Biochemist: A phenylalanine sits in a loop beside the strands of our target, a PEP-CTERM protein-sorting domain-containing protein from Gloeothece citriformis. We have a helical minibinder of 83 residues to set against that surface.

The target sequence is: MAISVNHAWANPFTFKQNTITGESFWSGTFSGNDINNNNILETNELNSFDLLLDLDSVSFFLNNLSDFEYVLGSTNLISFSVQKTVALDDELATSREYSLSVNGFVPFSRLSVLTFLGDEPVSIADGASNQPVNVKPVPEPLSLGGILLASFMGTSFKRILKKTKV

The binder starts as: MRRERLKRRVRRLRRVEKLDKKLNRLIRRLYRLAAKSGNEEAVKALLERMSREEEFSMGDDSAEENLKEFIEYVEAAIEELEQ

Structural biologist: That residue is the target's Phe105. The binder lays its first helix across the strands and brings its second up to the same loop. All structures and binding outcomes here are computed, not measured. Mutations always refer to the binder, and each variant is compared with the baseline, the best design so far.

Biochemist: Imagine a version differing only by Glu17Arg. How would its affinity compare?

Structural biologist: It is predicted to be higher, so this becomes the baseline. Glu17, on the first helix, sits close to the target's Glu97, like charge against like. Arginine forms a salt bridge there instead, keeps the hydrogen bond to target Ser112 and rests against Ser99. Relieving that repulsion probably helps.

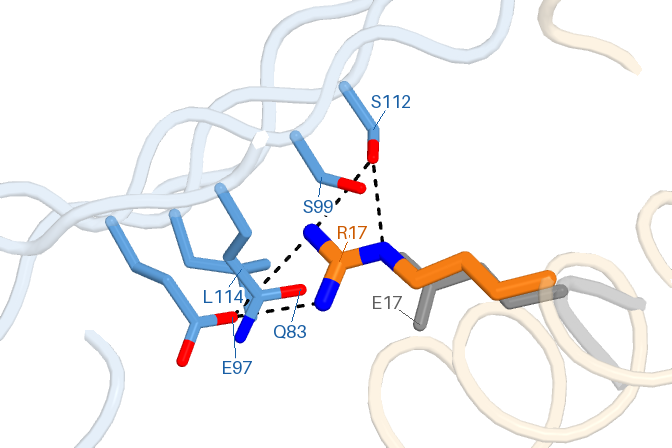
Glu17Arg near target Glu97, Ser99 and Ser112, with the old side chain gray, the new one orange and target residues blue. Dashes in these pictures mark polar contacts in a single prediction; the text counts only contacts that most of the models share.

Biochemist: True or false: Tyr31Leu strengthens binding.

Structural biologist: False; predicted binding gets far weaker. Tyr31, further along the first helix, lies against both Leu77 and Phe105 of the target. Leucine reaches only Phe105, and the binder's Ser51 also loses hold of target Pro107. A broad ring seems to cover this hydrophobic patch better than a shorter, branched chain.

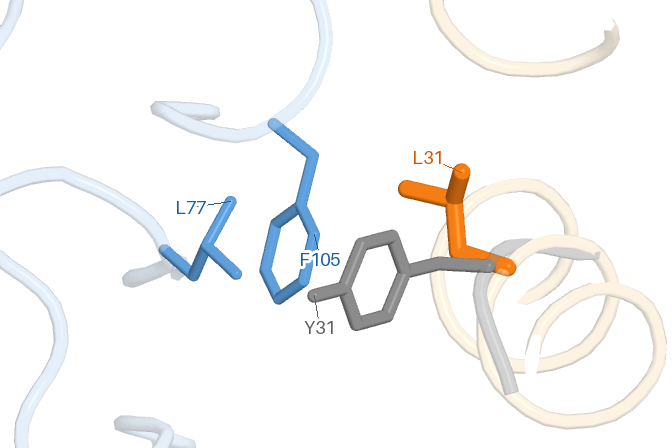
Tyr31Leu beside target Leu77 and Phe105.

Biochemist: If the baseline acquires Lys7Arg/Asp20Asn/Leu47Val/Ala63Val, which way does binding move?

Structural biologist: Downward, the prediction says, so we keep none of them. Arg7 preserves the salt bridge to target Glu120, and Val63, on the third helix, meets target Arg110. But Asn20 loses the hydrogen bond to target Ser101, and the smaller Val47, on the second helix, only grazes target Val106. The whole binder shifts, and no single mutation can be blamed.

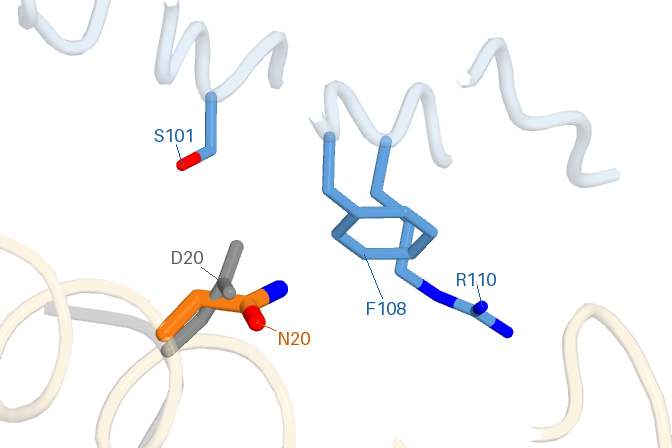
Asp20Asn near target Ser101, Phe108 and Arg110.

Biochemist: Any binding penalty from Ala35Arg/Phe56Leu?

Structural biologist: None; it's a predicted bonus, and both join the baseline. Neither original residue has a steady contact with the target. Leu56, on the second helix, now nestles against target Phe108, while Arg35, on the first, just brushes target Val71. The new hydrophobic contact is a plausible cause, but the two mutations aren't separated.

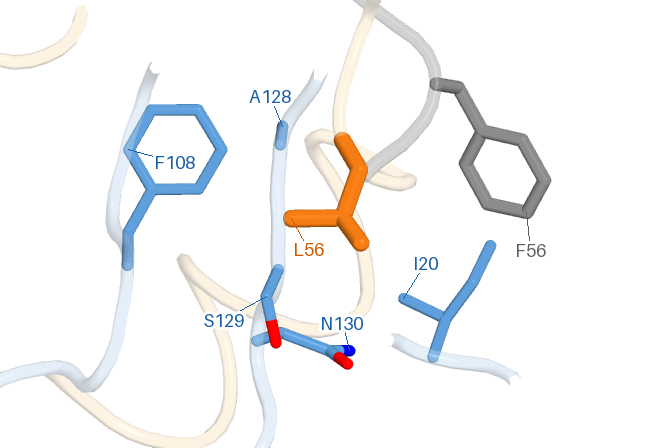
Phe56Leu near target Ile20, Phe108 and Asn130.

Biochemist: Does the Arg3Ser/Arg9Tyr/Arg17Asp/Ser51Gln variant retain less affinity than the baseline?

Structural biologist: Yes, it is predicted to retain less, and we set it aside. Ser3, Tyr9 and Gln51 gain hydrogen bonds to the target's Glu120, Asp126 and Asn130, respectively. Asp17, though, gives up everything arginine does at target Glu97, Ser99 and Ser112. I suspect that a short acid facing an acidic site outweighs those gains.

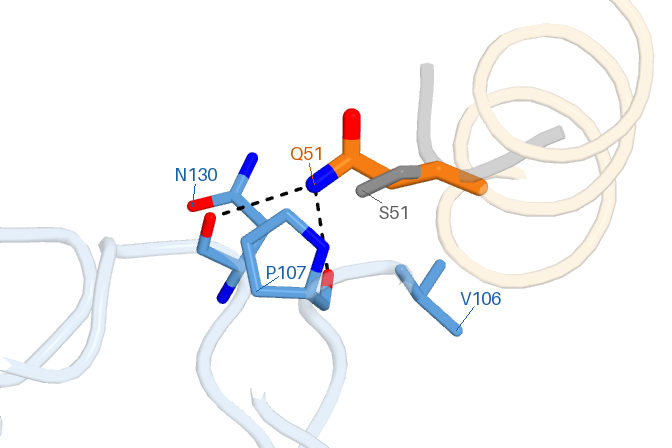
Ser51Gln beside target Val106, Pro107 and Asn130.

Biochemist: Explain what Val10Leu/Asn24Trp does to binding.

Structural biologist: It severely impairs modelled binding, so the baseline stands. Asn24, midway along the first helix, hydrogen-bonds to target Ser101 and Asn103. Tryptophan loses both and finds no stable replacement. Leu10 keeps valine's contacts with target Leu114 and Pro121 but misses Ile124, and the binder's Arg14 loses its salt bridge to target Glu97. Either larger side chain may fit poorly against these strands.

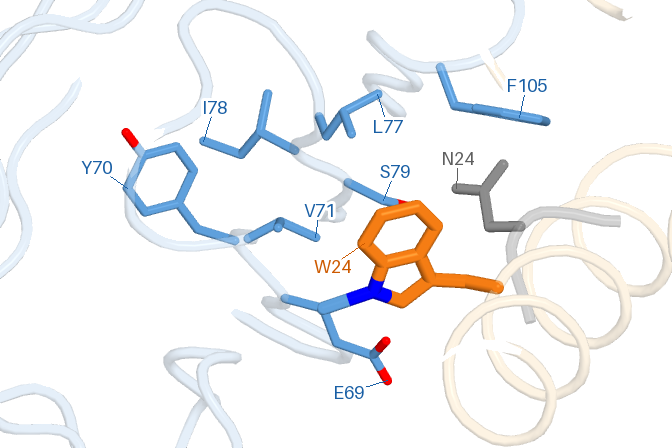
Asn24Trp with target Glu69, Leu77, Ser79 and Phe105.

Biochemist: Imagine the baseline with Lys7Arg/Leu13Thr/Arg14Tyr/Met58Ala. How would affinity compare?

Structural biologist: It is expected to be higher, and all four carry forward. Tyr14 replaces a salt bridge to target Glu97 with a hydrogen bond and also leans on target Leu114, which suits a spot where polar and greasy surfaces meet. Arg7 holds target Glu120 and Pro121 as lysine does. Thr13 draws back from target Ser112 and Leu114, and Ala58, in a loop, from target Gly127 and Ala128. Tyrosine is an appealing explanation, but the gain belongs to the set.

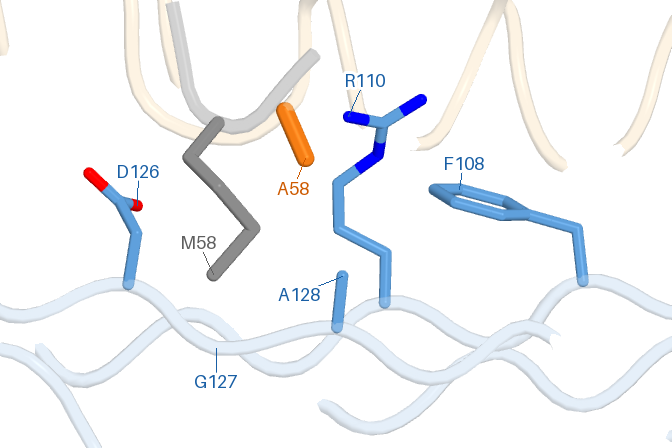
Met58Ala near target Phe108, Arg110, Gly127 and Ala128.

Biochemist: True or false: Glu48Arg strengthens binding.

Structural biologist: False; predicted binding is essentially unchanged, and Glu48 stays. Either residue at this second-helix position only skims target Val106, so reversing the charge probably has little to act on. The binder's Glu55 loses a hydrogen bond to target Asn130 at no evident cost.

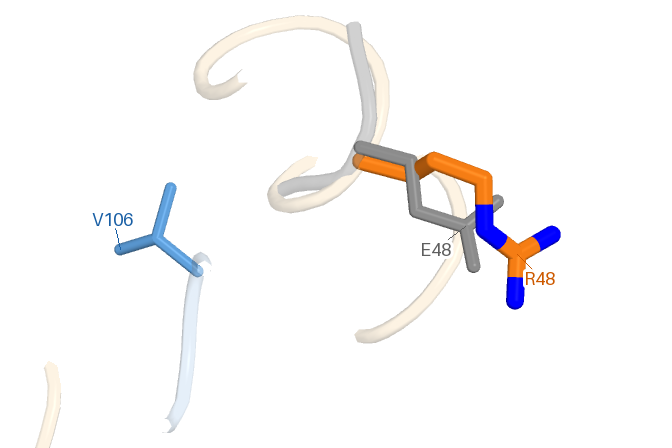
Glu48Arg beside target Val106.

Biochemist: Suppose the baseline acquires Ser51Gly. Which way does binding move?

Structural biologist: Probably nowhere; the prediction stays flat, and we keep serine. Ser51 fits against target Val106 and Pro107 and hydrogen-bonds to the proline's backbone. Glycine gives that up, but the binder's Glu48 gains a backbone hydrogen bond with Val106, and its Glu55 settles against target Phe108. Those contacts may compensate.

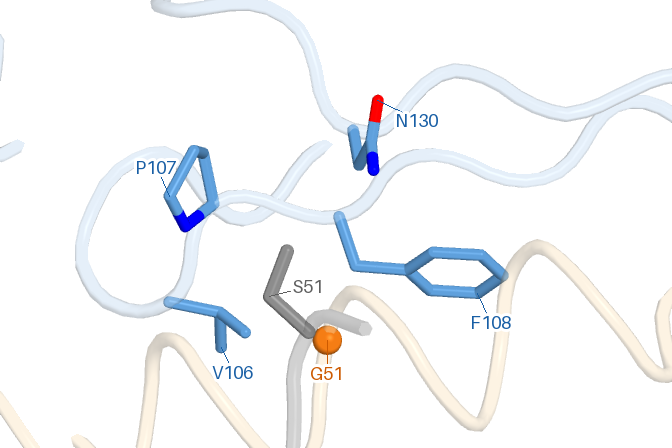
Ser51Gly near target Val106, Pro107, Phe108 and Asn130.

Biochemist: Any penalty from Arg17Gln?

Structural biologist: None is predicted, and no bonus either, so arginine remains. Glutamine drops the salt bridge to target Glu97 and the hydrogen bond to Ser112, and bonds to target Ser99 instead. That suggests the earlier gain at this position owes more to removing an acid than to adding a positive charge.

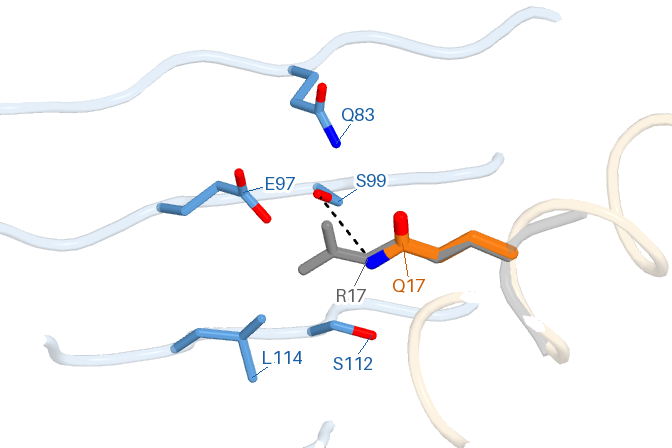
Arg17Gln near target Glu97, Ser99 and Ser112.

Biochemist: Does Arg28Gln/Ser51Gly retain less affinity than the baseline?

Structural biologist: Yes, far less in the prediction, and it goes no further. Arg28, on the first helix, makes a salt bridge to target Glu69, hydrogen-bonds to Ser79 and the Asp67 backbone, and lies against Phase-forming Phe105. In the variant the binder docks differently, with Gln28 at target Ser101 and Phe108 and Gly51 out of steady contact. Since Ser51Gly alone is tolerated, losing the arginine is the likely cause, though the two could interact.

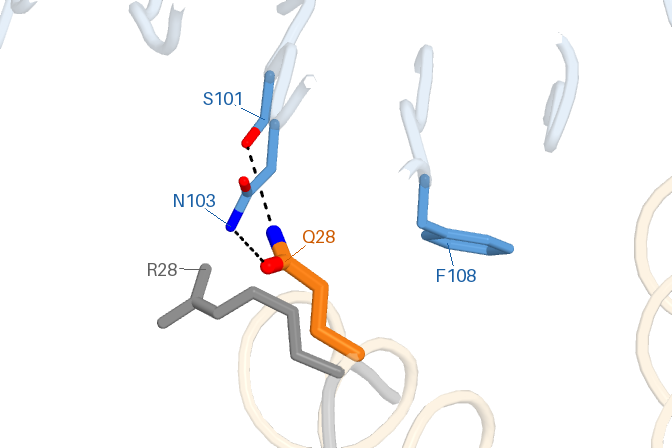
Arg28Gln near target Ser101, Asn103 and Phe108, with the old binder laid onto the new pose.

Biochemist: Explain what Tyr14Glu/Arg17Glu does to binding.

Structural biologist: It sharply impairs predicted binding, and the baseline holds. Glu14 loses the tyrosine's contacts with target Glu97 and Leu114, while Glu17 keeps only the hydrogen bond to target Ser112. Putting two carboxylates where Glu97 had its partners presumably brings repulsion as well.

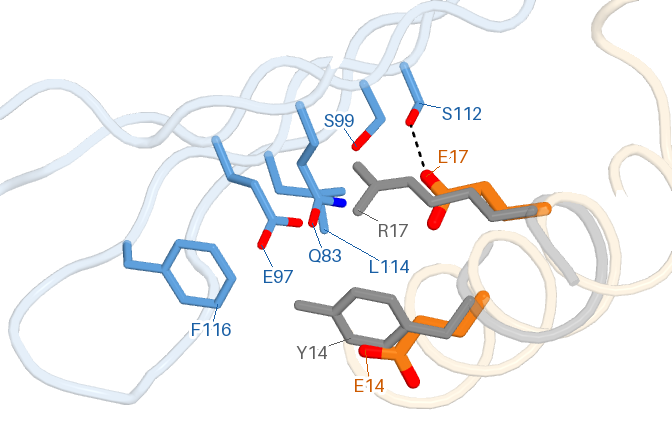
Tyr14Glu and Arg17Glu near target Glu97, Ser99, Ser112 and Leu114.

Biochemist: Imagine Leu6Val/Arg28Lys/Tyr31Asn/Leu67Phe. How would its affinity compare?

Structural biologist: Computed affinity is much lower, so none is kept. Lys28 still reaches target Asp67 and Glu69, but without the salt bridge or the contacts with Ser79 and Phe105. Asn31 loses target Leu77, and Val6 loses target Ile124. Phe67, on the third helix, gains target Phe108 and Arg110, and the binder shifts. The result fits the earlier losses at positions 28 and 31, without isolating either.

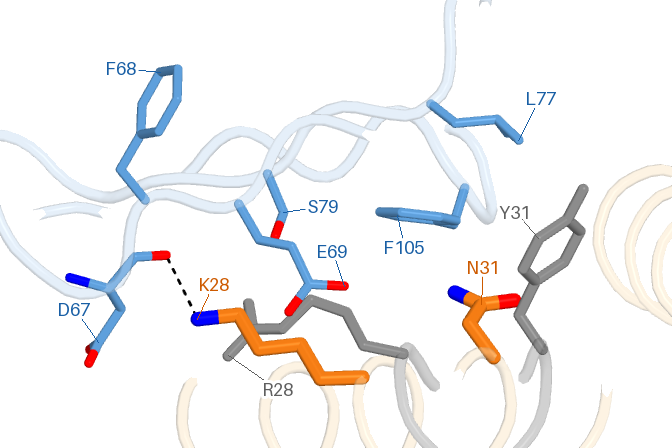
Arg28Lys and Tyr31Asn near target Asp67, Glu69, Leu77, Ser79 and Phe105.

Biochemist: True or false: Leu6Ile/Arg7Asn/Glu55Ala/Gly59Ile strengthens binding.

Structural biologist: False; modelled binding is about the same, and the baseline stays. Ile6 lets go of target Ile124, Asn7 loses the salt bridge to target Glu120, and Ala55 cannot hydrogen-bond to target Asn130. In return, Ile59 in the loop meets target Asp126, and the binder's Ala58 engages target Phe108 and Arg110. Either the lost contacts matter little or the new ones offset them.

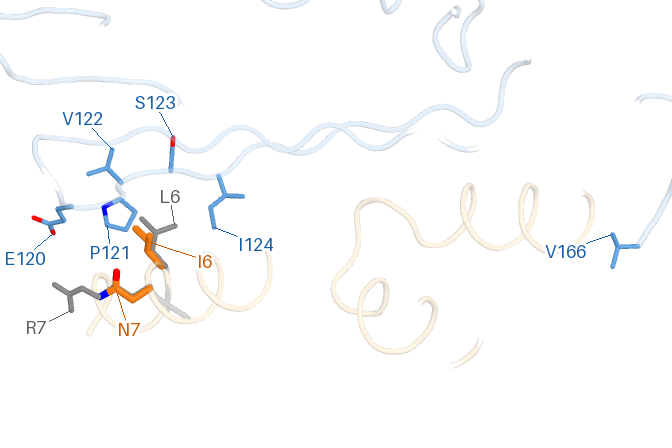
Leu6Ile and Arg7Asn near target Glu120, Pro121, Val122 and Ile124.

Biochemist: If the baseline acquires Arg9Lys, which way does binding move?

Structural biologist: It is expected to stay flat, so Arg9 remains. Both residues lie against target Ile124 from early in the first helix. That contact probably uses the hydrocarbon stem of the side chain, which either can supply.

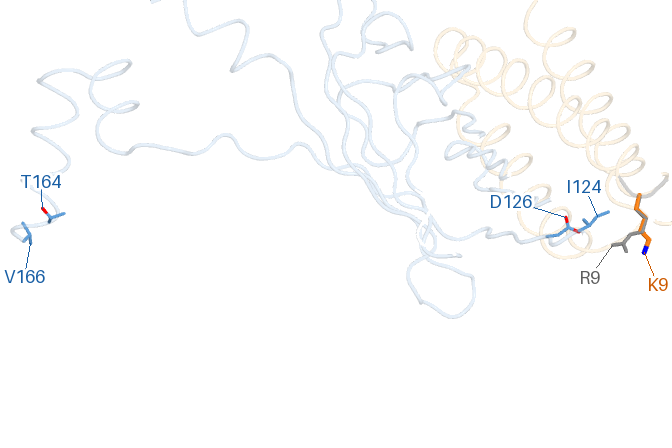
Arg9Lys near target Ile124 and Asp126.

Biochemist: Any penalty from Arg5Lys/Leu6Phe/Asp20Glu/Ser51Lys?

Structural biologist: Yes, a predicted penalty, so we leave these out. Position 5 has no steady contact either way, Phe6 adds target Ser123, and Glu20 keeps the salt bridge to target Arg110. Lys51 loses target Val106 and the hydrogen bond to Pro107. Elsewhere, the binder's Val10 parts from target Leu114, and its Glu54 loses the salt bridge to Arg110. Added bulk may disturb the seating, but the contacts don't identify a culprit.

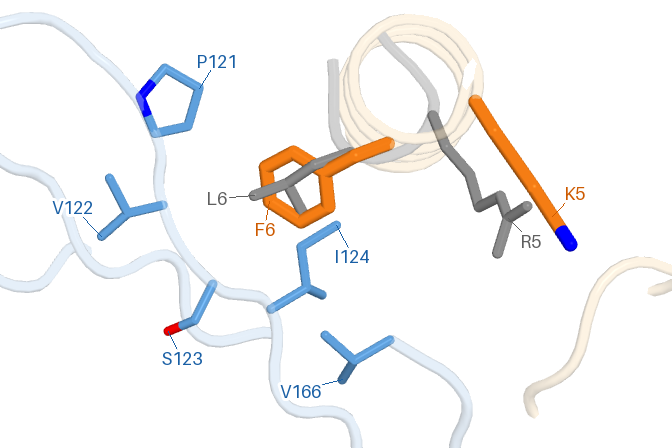
Arg5Lys and Leu6Phe with target Pro121, Val122, Ser123 and Ile124.

Biochemist: Does Tyr14Phe/Leu47Asn retain less affinity than the baseline?

Structural biologist: Yes, it is computed to retain less, and we drop it. Phe14 still rests on target Leu114 but lacks the hydroxyl that bonds to Glu97. Polar Asn47 leaves target Val106, and the binder's Ser51 comes away from that loop too. Either mutation could be responsible, though both variants that replace Leu47 loosen this contact and fare worse.

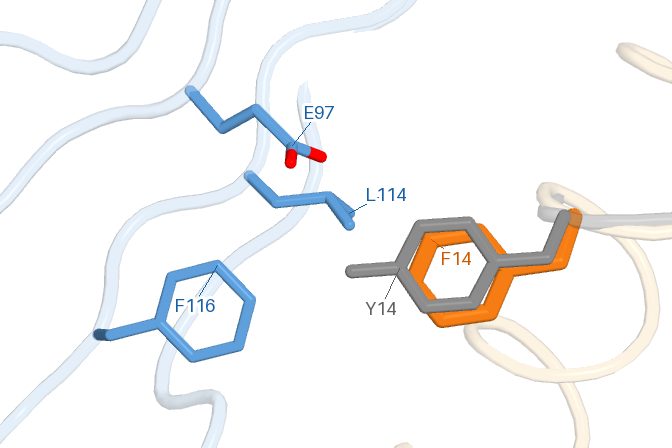
Tyr14Phe near target Glu97, Leu114 and Phe116.

Biochemist: Which design comes out best overall?

Structural biologist: The one carrying Lys7Arg/Leu13Thr/Arg14Tyr/Glu17Arg/Ala35Arg/Phe56Leu/Met58Ala. It is predicted to bind far better than the start, with a confidently modelled interface.

Its sequence is: MRRERLRRRVRRTYRVRKLDKKLNRLIRRLYRLARKSGNEEAVKALLERMSREEELSAGDDSAEENLKEFIEYVEAAIEELEQ

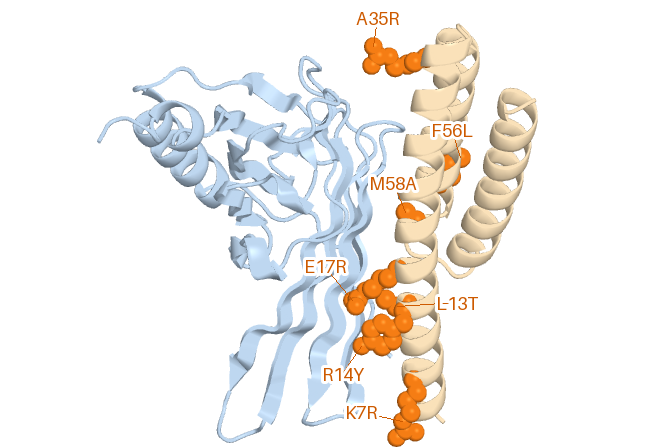
The final complex, with the target pale blue, the binder pale orange and side chains that differ from the start as orange spheres.

Biochemist: So what does this target want from a binder?

Structural biologist: The predictions favor a long helix that matches each patch it crosses. Around target Phe105, they favor an aromatic Tyr31 that also covers Leu77, and Arg28 reaching Glu69 and Ser79. Facing target Glu97, they favor Tyr14 and a polar, nonacidic residue at 17, either arginine or glutamine.

With less certainty, because these change only alongside other mutations, they favor compact Val10 against target Leu114 and Ile124, small polar Asn24 at target Ser101 and Asn103, an acid at 20 near target Arg110, and hydrophobic Leu47 on target Val106. Positions 9, 48 and 51 tolerate the single swaps tried. What the predictions disfavor is acids facing Glu97, smaller replacements for Arg28 or Tyr31, and probably extra bulk where the helix already lies close to the strands.